A minibinder on the strand edge of a DUF1905 domain

The surface covered by this binder lies mainly along the first β-strand of a DUF1905 domain-containing protein from Cryomorphaceae bacterium, extending to adjoining strands and loops. The binder has 64 residues. All structures and outcomes described here are computational predictions, plausible but not verified by experiment.

Target: MHEEQKFLFIAPIQHDATHGGAWVKVPFDAKEVFGSGRPKVKAVFDGKVIYRGSLMRMGGPDYLLGVRKDVRKALHKSPGDEVEVVLSLDTEARIVEIPDILLTAFREHPEVEAYFRNMAYTHQREYVEYILSGKKEETRERRTRMTMETLLKELQK

Starting binder: MEEKEVEVTLELEDGTEVSGKFRMFKNKDGIYVKDEASQENEEYQDALMRKAFKEFVKELKEEQ

Modelled complex:
Amino acid sequence: MHEEQKFLFIAPIQHDATHGGAWVKVPFDAKEVFGSGRPKVKAVFDGKVIYRGSLMRMGGPDYLLGVRKDVRKALHKSPGDEVEVVLSLDTEARIVEIPDILLTAFREHPEVEAYFRNMAYTHQREYVEYILSGKKEETRERRTRMTMETLLKELQK
Amino acid sequence: MEEKEVEVTLELEDGTEVSGKFRMFKNKDGIYVKDEASQENEEYQDALMRKAFKEFVKELKEEQ
């Protein structure tokens, strides 16, 4: 897991009187640093308020981190005030709920469970959706067996 | 832009010291600290980064 790249900066909270909302400017090229034009990030404001979300752009070259009203209220800060930001990629984003039928199958093959849990969220979700979209239990059972066969083959590569 | 490596140390309440190395950056958009942090000091990394930032800003002011 990549928890190692953290960035700390201090920036003033900016406000768009026309459209509302508030943000801070990220003082580096987020696409170059994080590899994405809209990276999902974890931000800790003033060492105490955690925010998870995506960086944004407003038609210019700057990457912006939103400072929502609930965050500003918790910080007791307003536009014009400076805020400390500790910023990193949010790598703990989404957890796929593994259905009981698949958990039961994993009990006989703990190595397959470990392999599955280390897969990217999107791949885990695809398997779970494949299984659960079966309307009949026998279909879900067959898809679970097929999933286990596929994962065992991937593990043996 | 300006880039500098800084090593900072914190003293804990029991007298133990923790240290970290950080890269400091200054560009037209601001000042920031980058950490490719060791797992050993994960608990204190934010505090070390904050100290590194403050020391760098202080040094810049003292130069002029």

The binder's third strand pairs with the target backbone at K6 and L8, while its helix lies over target K6, F7, L8, I10 and E84. All mutations are in the binder, and each mutant is made from and compared with the working design, the best so far.

K34T is favored by the calculation. The lysine, on the pairing strand, rests against target Q5 and F7. Threonine keeps the F7 contact and hydrogen-bonds to Q5 and the K6 backbone, and binder D35 also gains hydrogen bonds there. A short, polar residue suited to β-strands probably tightens the pairing. This becomes the working design.

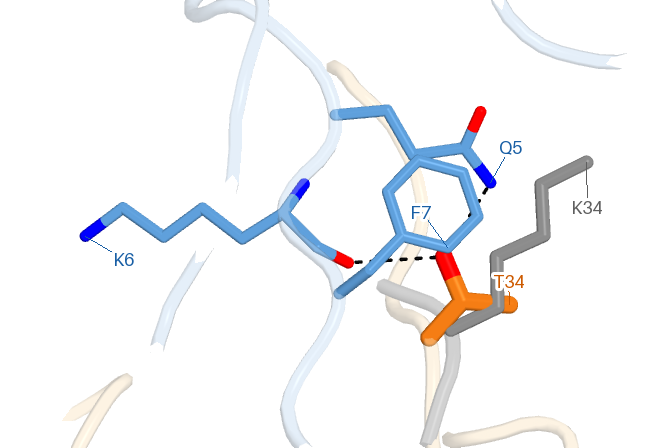
K34T beside target Q5, K6 and F7, with the old side chain gray, the new one orange and target residues blue. Dashes in these pictures mark polar contacts in a single prediction; the discussion ignores those that don't recur across predictions.

Y32L/A37F is strongly disfavored, and the model finds no reliable placement for the binder. Binder Y32 had covered target F7, P27 and F28, and loop residue A37 had touched Q5. Leucine may cover that nonpolar patch poorly, or phenylalanine may crowd the loop.

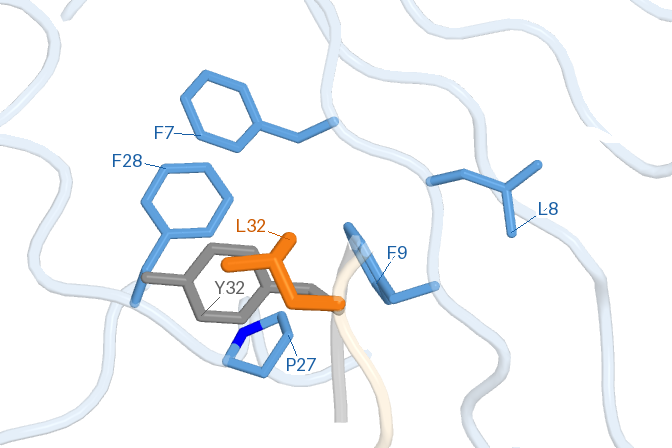
Y32L with target F7, L8, F9, P27 and F28.

The calculation is indifferent to E42D. In the binder helix, glutamate lies against the like-charged target E3. The shorter aspartate has no lasting contact, and binder N41 touches E3 instead, with no net benefit. E42 stays.

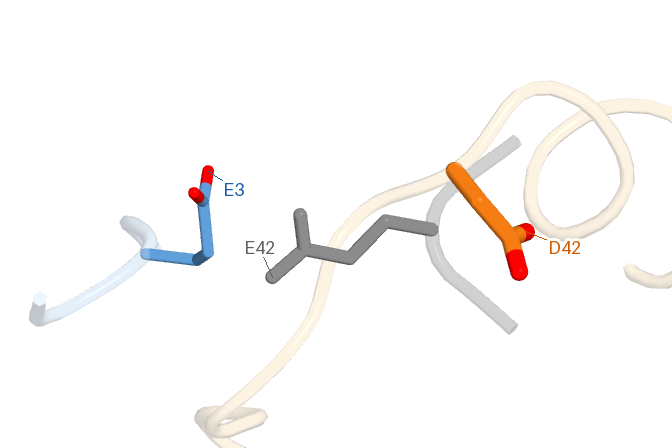
E42D with target E3.

G30M is strongly disfavored, leaving no dependable model of the complex. The glycine opens the pairing strand and only grazes target P27. There may be no room for a side chain, or the turn into the strand may need backbone angles most accessible to glycine.

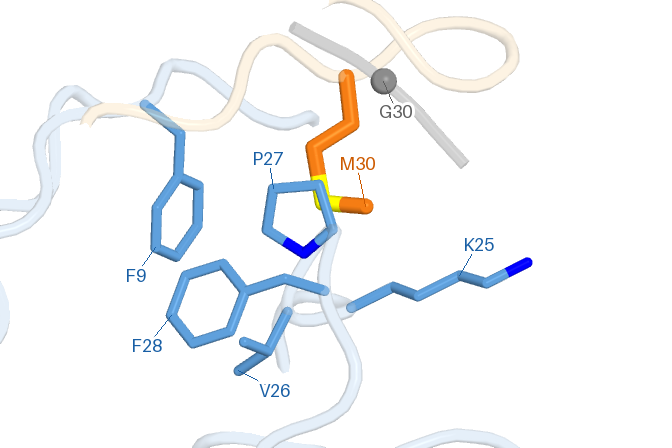
G30M laid onto the earlier design's pose, with target F9, K25, V26, P27 and F28.

The calculation favors D35S/D46V/F53R. On the strand, serine keeps a backbone hydrogen bond to target Q5 but loses the aspartate's contacts with K6. In the helix, position 46 trades a salt bridge with target K6 for packing on V86, and arginine lies on target L8 and I10 as phenylalanine did. The new nonpolar contact may help, though no mutation can be credited alone. All three are carried forward.

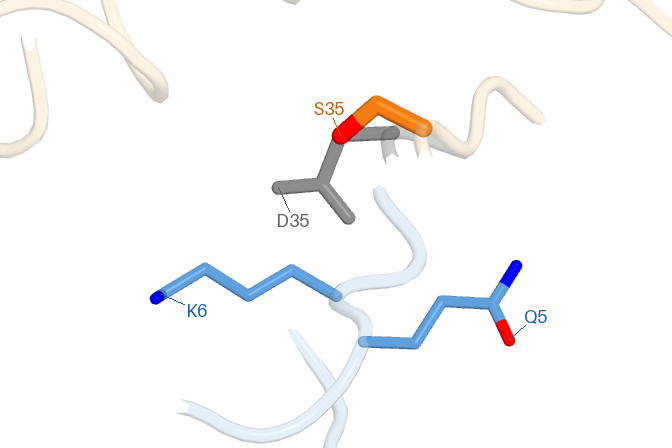
D35S with target Q5 and K6.

N27I is disfavored. The asparagine, on the binder's second strand, hydrogen-bonds to the backbone of target P27. Isoleucine can only lean on that proline, and binder D29 loses its own contact with it. The hydrogen bond probably positions this part of the binder.

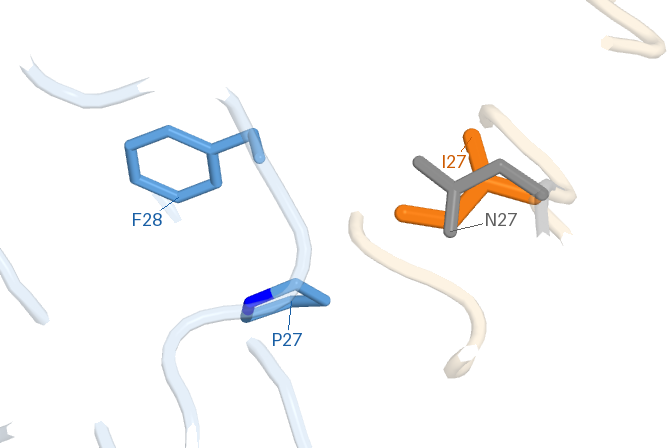
N27I with target P27 and F28.

R23Y/D29V/V46I is neither favored nor disfavored. Position 23 loses a marginal contact with target Q5. In the loop, V29 still lies on target K25 and P27, shedding both the salt bridge to K25 and a likely repulsion from D62, changes that may cancel. I46 only brushes target L8 and V86. None is kept.

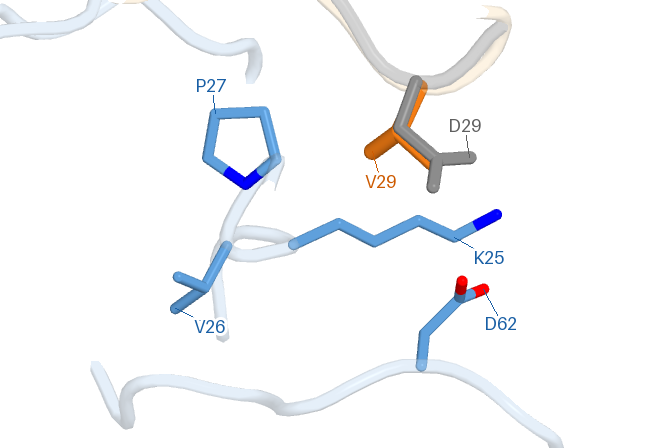
D29V with target K25, V26, P27 and D62.

A37K makes no appreciable difference. The loop alanine touches target E4 and Q5, whereas lysine touches only Q5. Despite the acidic residues nearby, no salt bridge forms, and alanine remains.

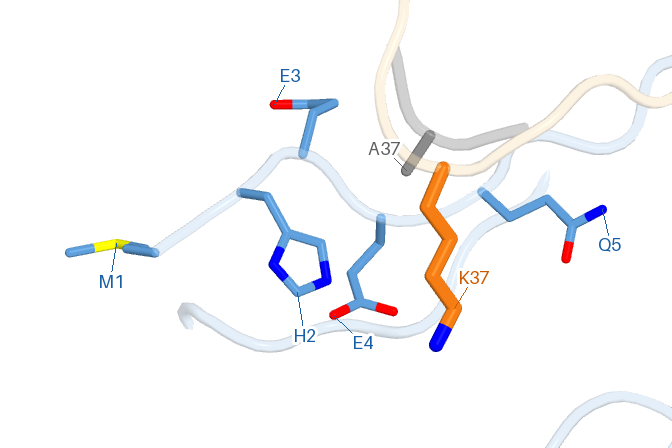
A37K with target M1, H2, E3, E4 and Q5.

The calculation disfavors R50I. From the helix, arginine both lies against target E84 and forms a salt bridge with it. Isoleucine keeps the contact but cannot pair with the carboxylate, which suggests that the charge is what matters.

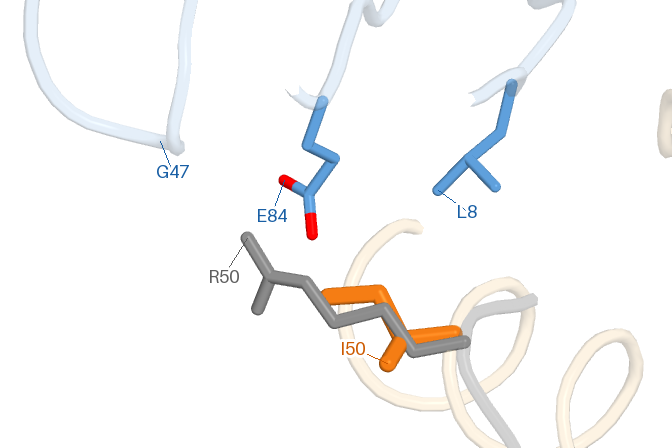
R50I with target L8, G47 and E84.

With T34V/R53L the outcome is essentially unchanged. Valine stays on target F7 and loses the threonine's hydrogen bonds, but binder S35 picks up bonds to the K6 backbone, perhaps in compensation. Leucine covers target L8 and I10 as arginine does, so that site seems to need no charge. Neither is adopted.

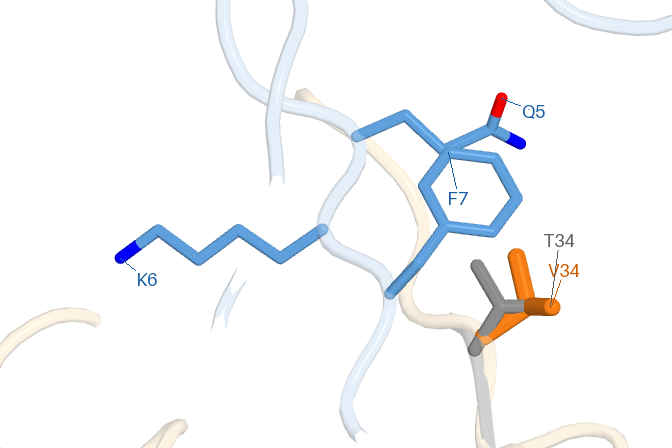
T34V with target Q5, K6 and F7.

S38A is also neutral. The loop serine has no stable partner, and alanine merely skims target E3, apparently too little to matter. Serine is retained.

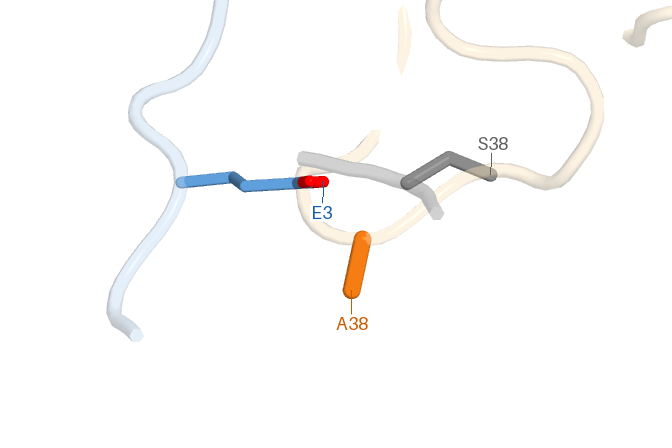
S38A with target E3.

D29Y/V33L is disfavored by the calculation. Tyrosine touches target P27 but loses the aspartate's packing and salt bridge with K25. L33 preserves the backbone bond to target L8 and adds packing there. Since D29V loses the salt bridge in a neutral mutant, the cause may instead be the lost K25 packing, tyrosine's bulk or leucine's weaker preference for strands.

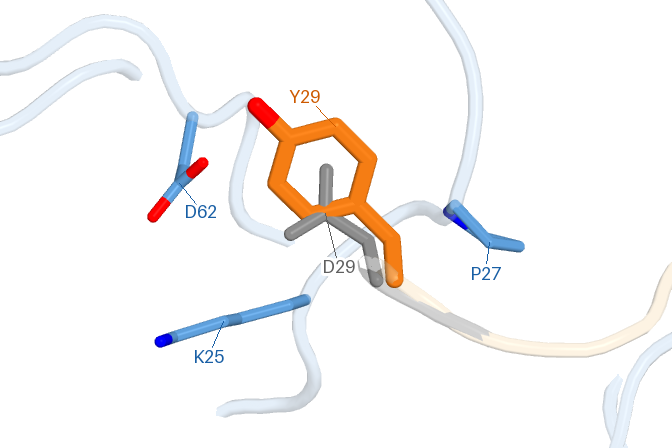
D29Y with target K25, P27 and D62.

T34H/Q39N is favored. Histidine keeps the hydrogen bond to target Q5 and packs on both Q5 and F7, though it loses the bond to the K6 backbone. Binder S35 shifts its backbone bond from target Q5 to K6, while binder V33 gains contact with L8 and binder E42 with K6. N39 just reaches target M1, where glutamine had no firm contact. Histidine is the likelier contributor, but is not tested alone. The pair joins the working design.

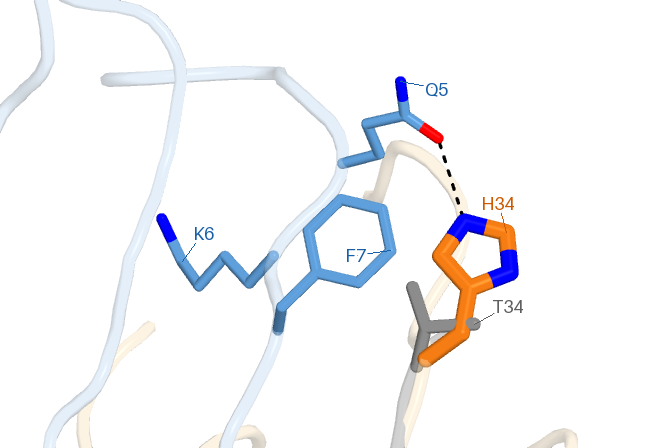
T34H with target Q5, K6 and F7.

The calculation disfavors D29V/S38G/R50E. V29 again gives up the salt bridge to target K25, and G38 keeps only a faint contact with E3. E50 replaces the salt bridge to target E84 with facing negative charges. Binder E42 also loses its bridge to target K42, although binder Q45 gains a hydrogen bond to K6. Given R50I, the charge reversal is the most plausible cause.

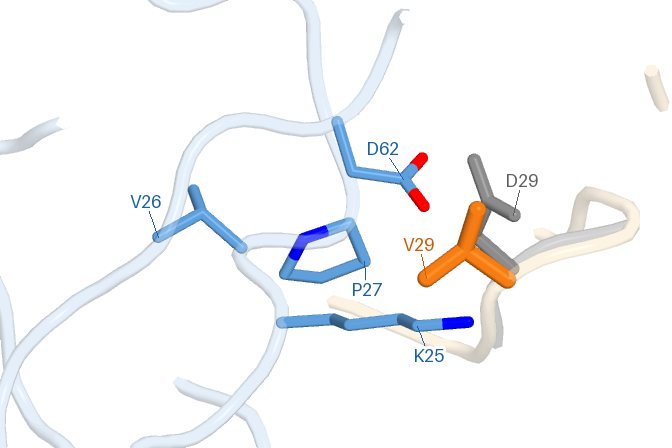
D29V with target K25, V26, P27 and D62.

K28M leaves the prediction level. The binder's loop lysine sits near target K25, and methionine removes this like-charge pairing without finding a partner. Any repulsion is probably weak, and lysine stays.

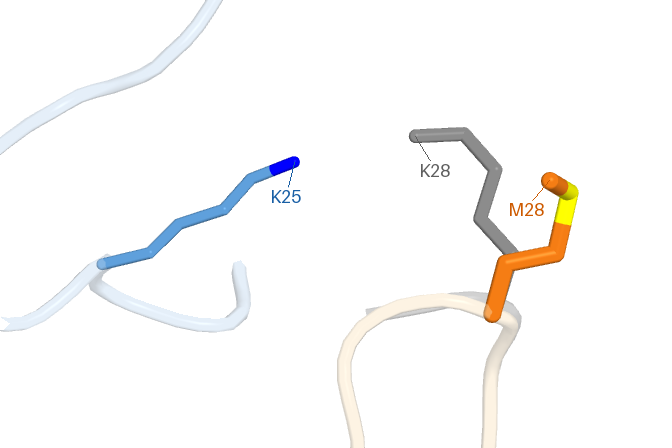
K28M with target K25.

Y32F/R53P is strongly disfavored. Phenylalanine preserves the tyrosine's contacts with target F7, P27 and F28. Proline loses the arginine's contact with target I10, and binder E42 loses its bridge to target K42. Proline lacks the amide hydrogen a helix needs, so distortion is the likelier explanation, though a role for the tyrosine hydroxyl is not excluded.

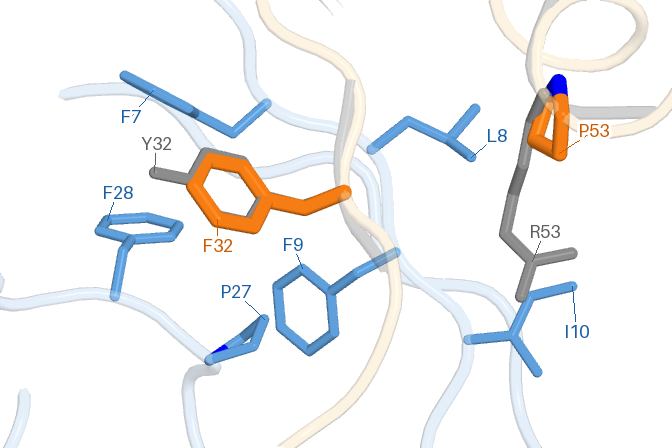
Y32F/R53P with target F7, L8, F9, I10, P27 and F28.

I31F/V46S, too, is strongly disfavored. On the pairing strand, F31 has only glancing contacts with target L8 and F9, as isoleucine did, plus one with P27. Serine reduces the packing on target V86 to a light touch, and binder V33 no longer packs on L8. These changes hardly explain so large an effect, and the ring may also disturb the binder's own core.

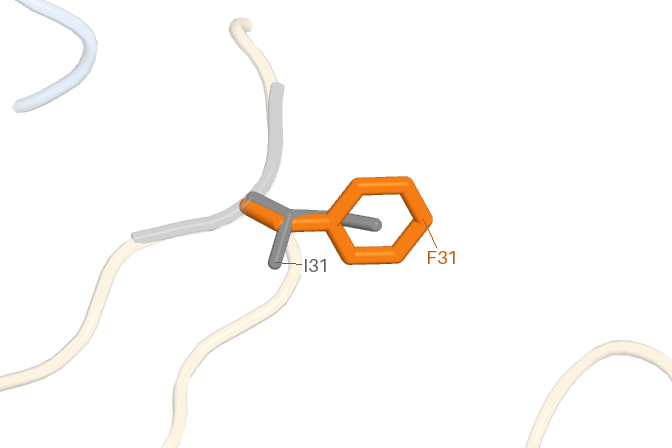
I31F, with no target residue close enough to be drawn.

The calculation shows no preference over K28R. Arginine no longer sits close to target K25 and makes no persistent contact. As with methionine, the side chain seems to contribute little, and the mutation is not kept.

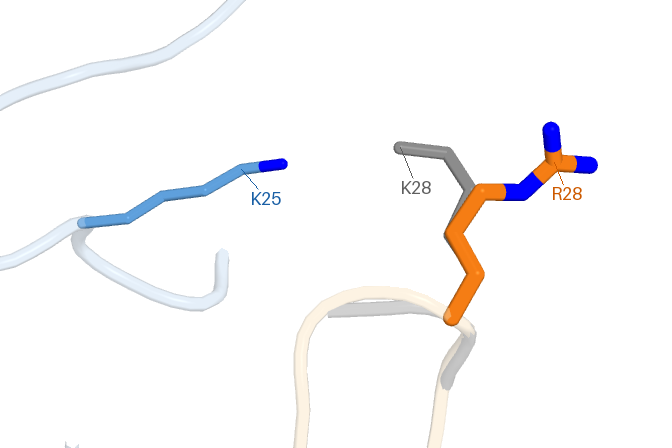
K28R with target K25.

The best design overall carries K34H/D35S/Q39N/D46V/F53R. It is strongly favored over the starting binder, and its interface is predicted with confidence.

Final binder: MEEKEVEVTLELEDGTEVSGKFRMFKNKDGIYVHSEASNENEEYQVALMRKARKEFVKELKEEQ

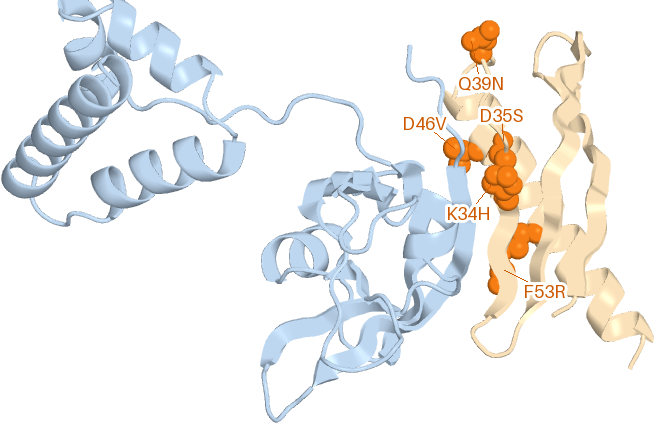
The final complex, with the target pale blue, the binder pale orange and side chains that differ from the start as orange spheres.

For this target, the predictions favor a binder strand that pairs through positions 33 and 35 with the backbone of target L8 and K6. Position 34 does best with a compact side chain that touches target F7 and can hydrogen-bond to Q5, although valine is tolerated in one combination. The favored designs keep an aromatic ring at 32 over target F7, P27 and F28, glycine at 30, and asparagine at 27 to bond with the P27 backbone.

On the helix, the predictions favor a positive residue at 50 opposite target E84. They also appear to favor an aliphatic residue at 46 near target V86 and a side chain with enough hydrocarbon at 53 to reach I10. Binder M49 covers target K6, F7 and L8 but is untested, and binder E42 pairs with target K6 and K42 in the final model. Loop positions 28, 37 and 38 show little to gain from the single mutations tried.

The clearest things to avoid are a bulky residue at 30 and nonpolar replacements for the polar partners at 27 and 50. Proline in the helix, an acid at 50, leucine at 32 or 33, serine at 46 and aromatic rings at 29, 31 or 37 are also suspect, though each appears only alongside other mutations.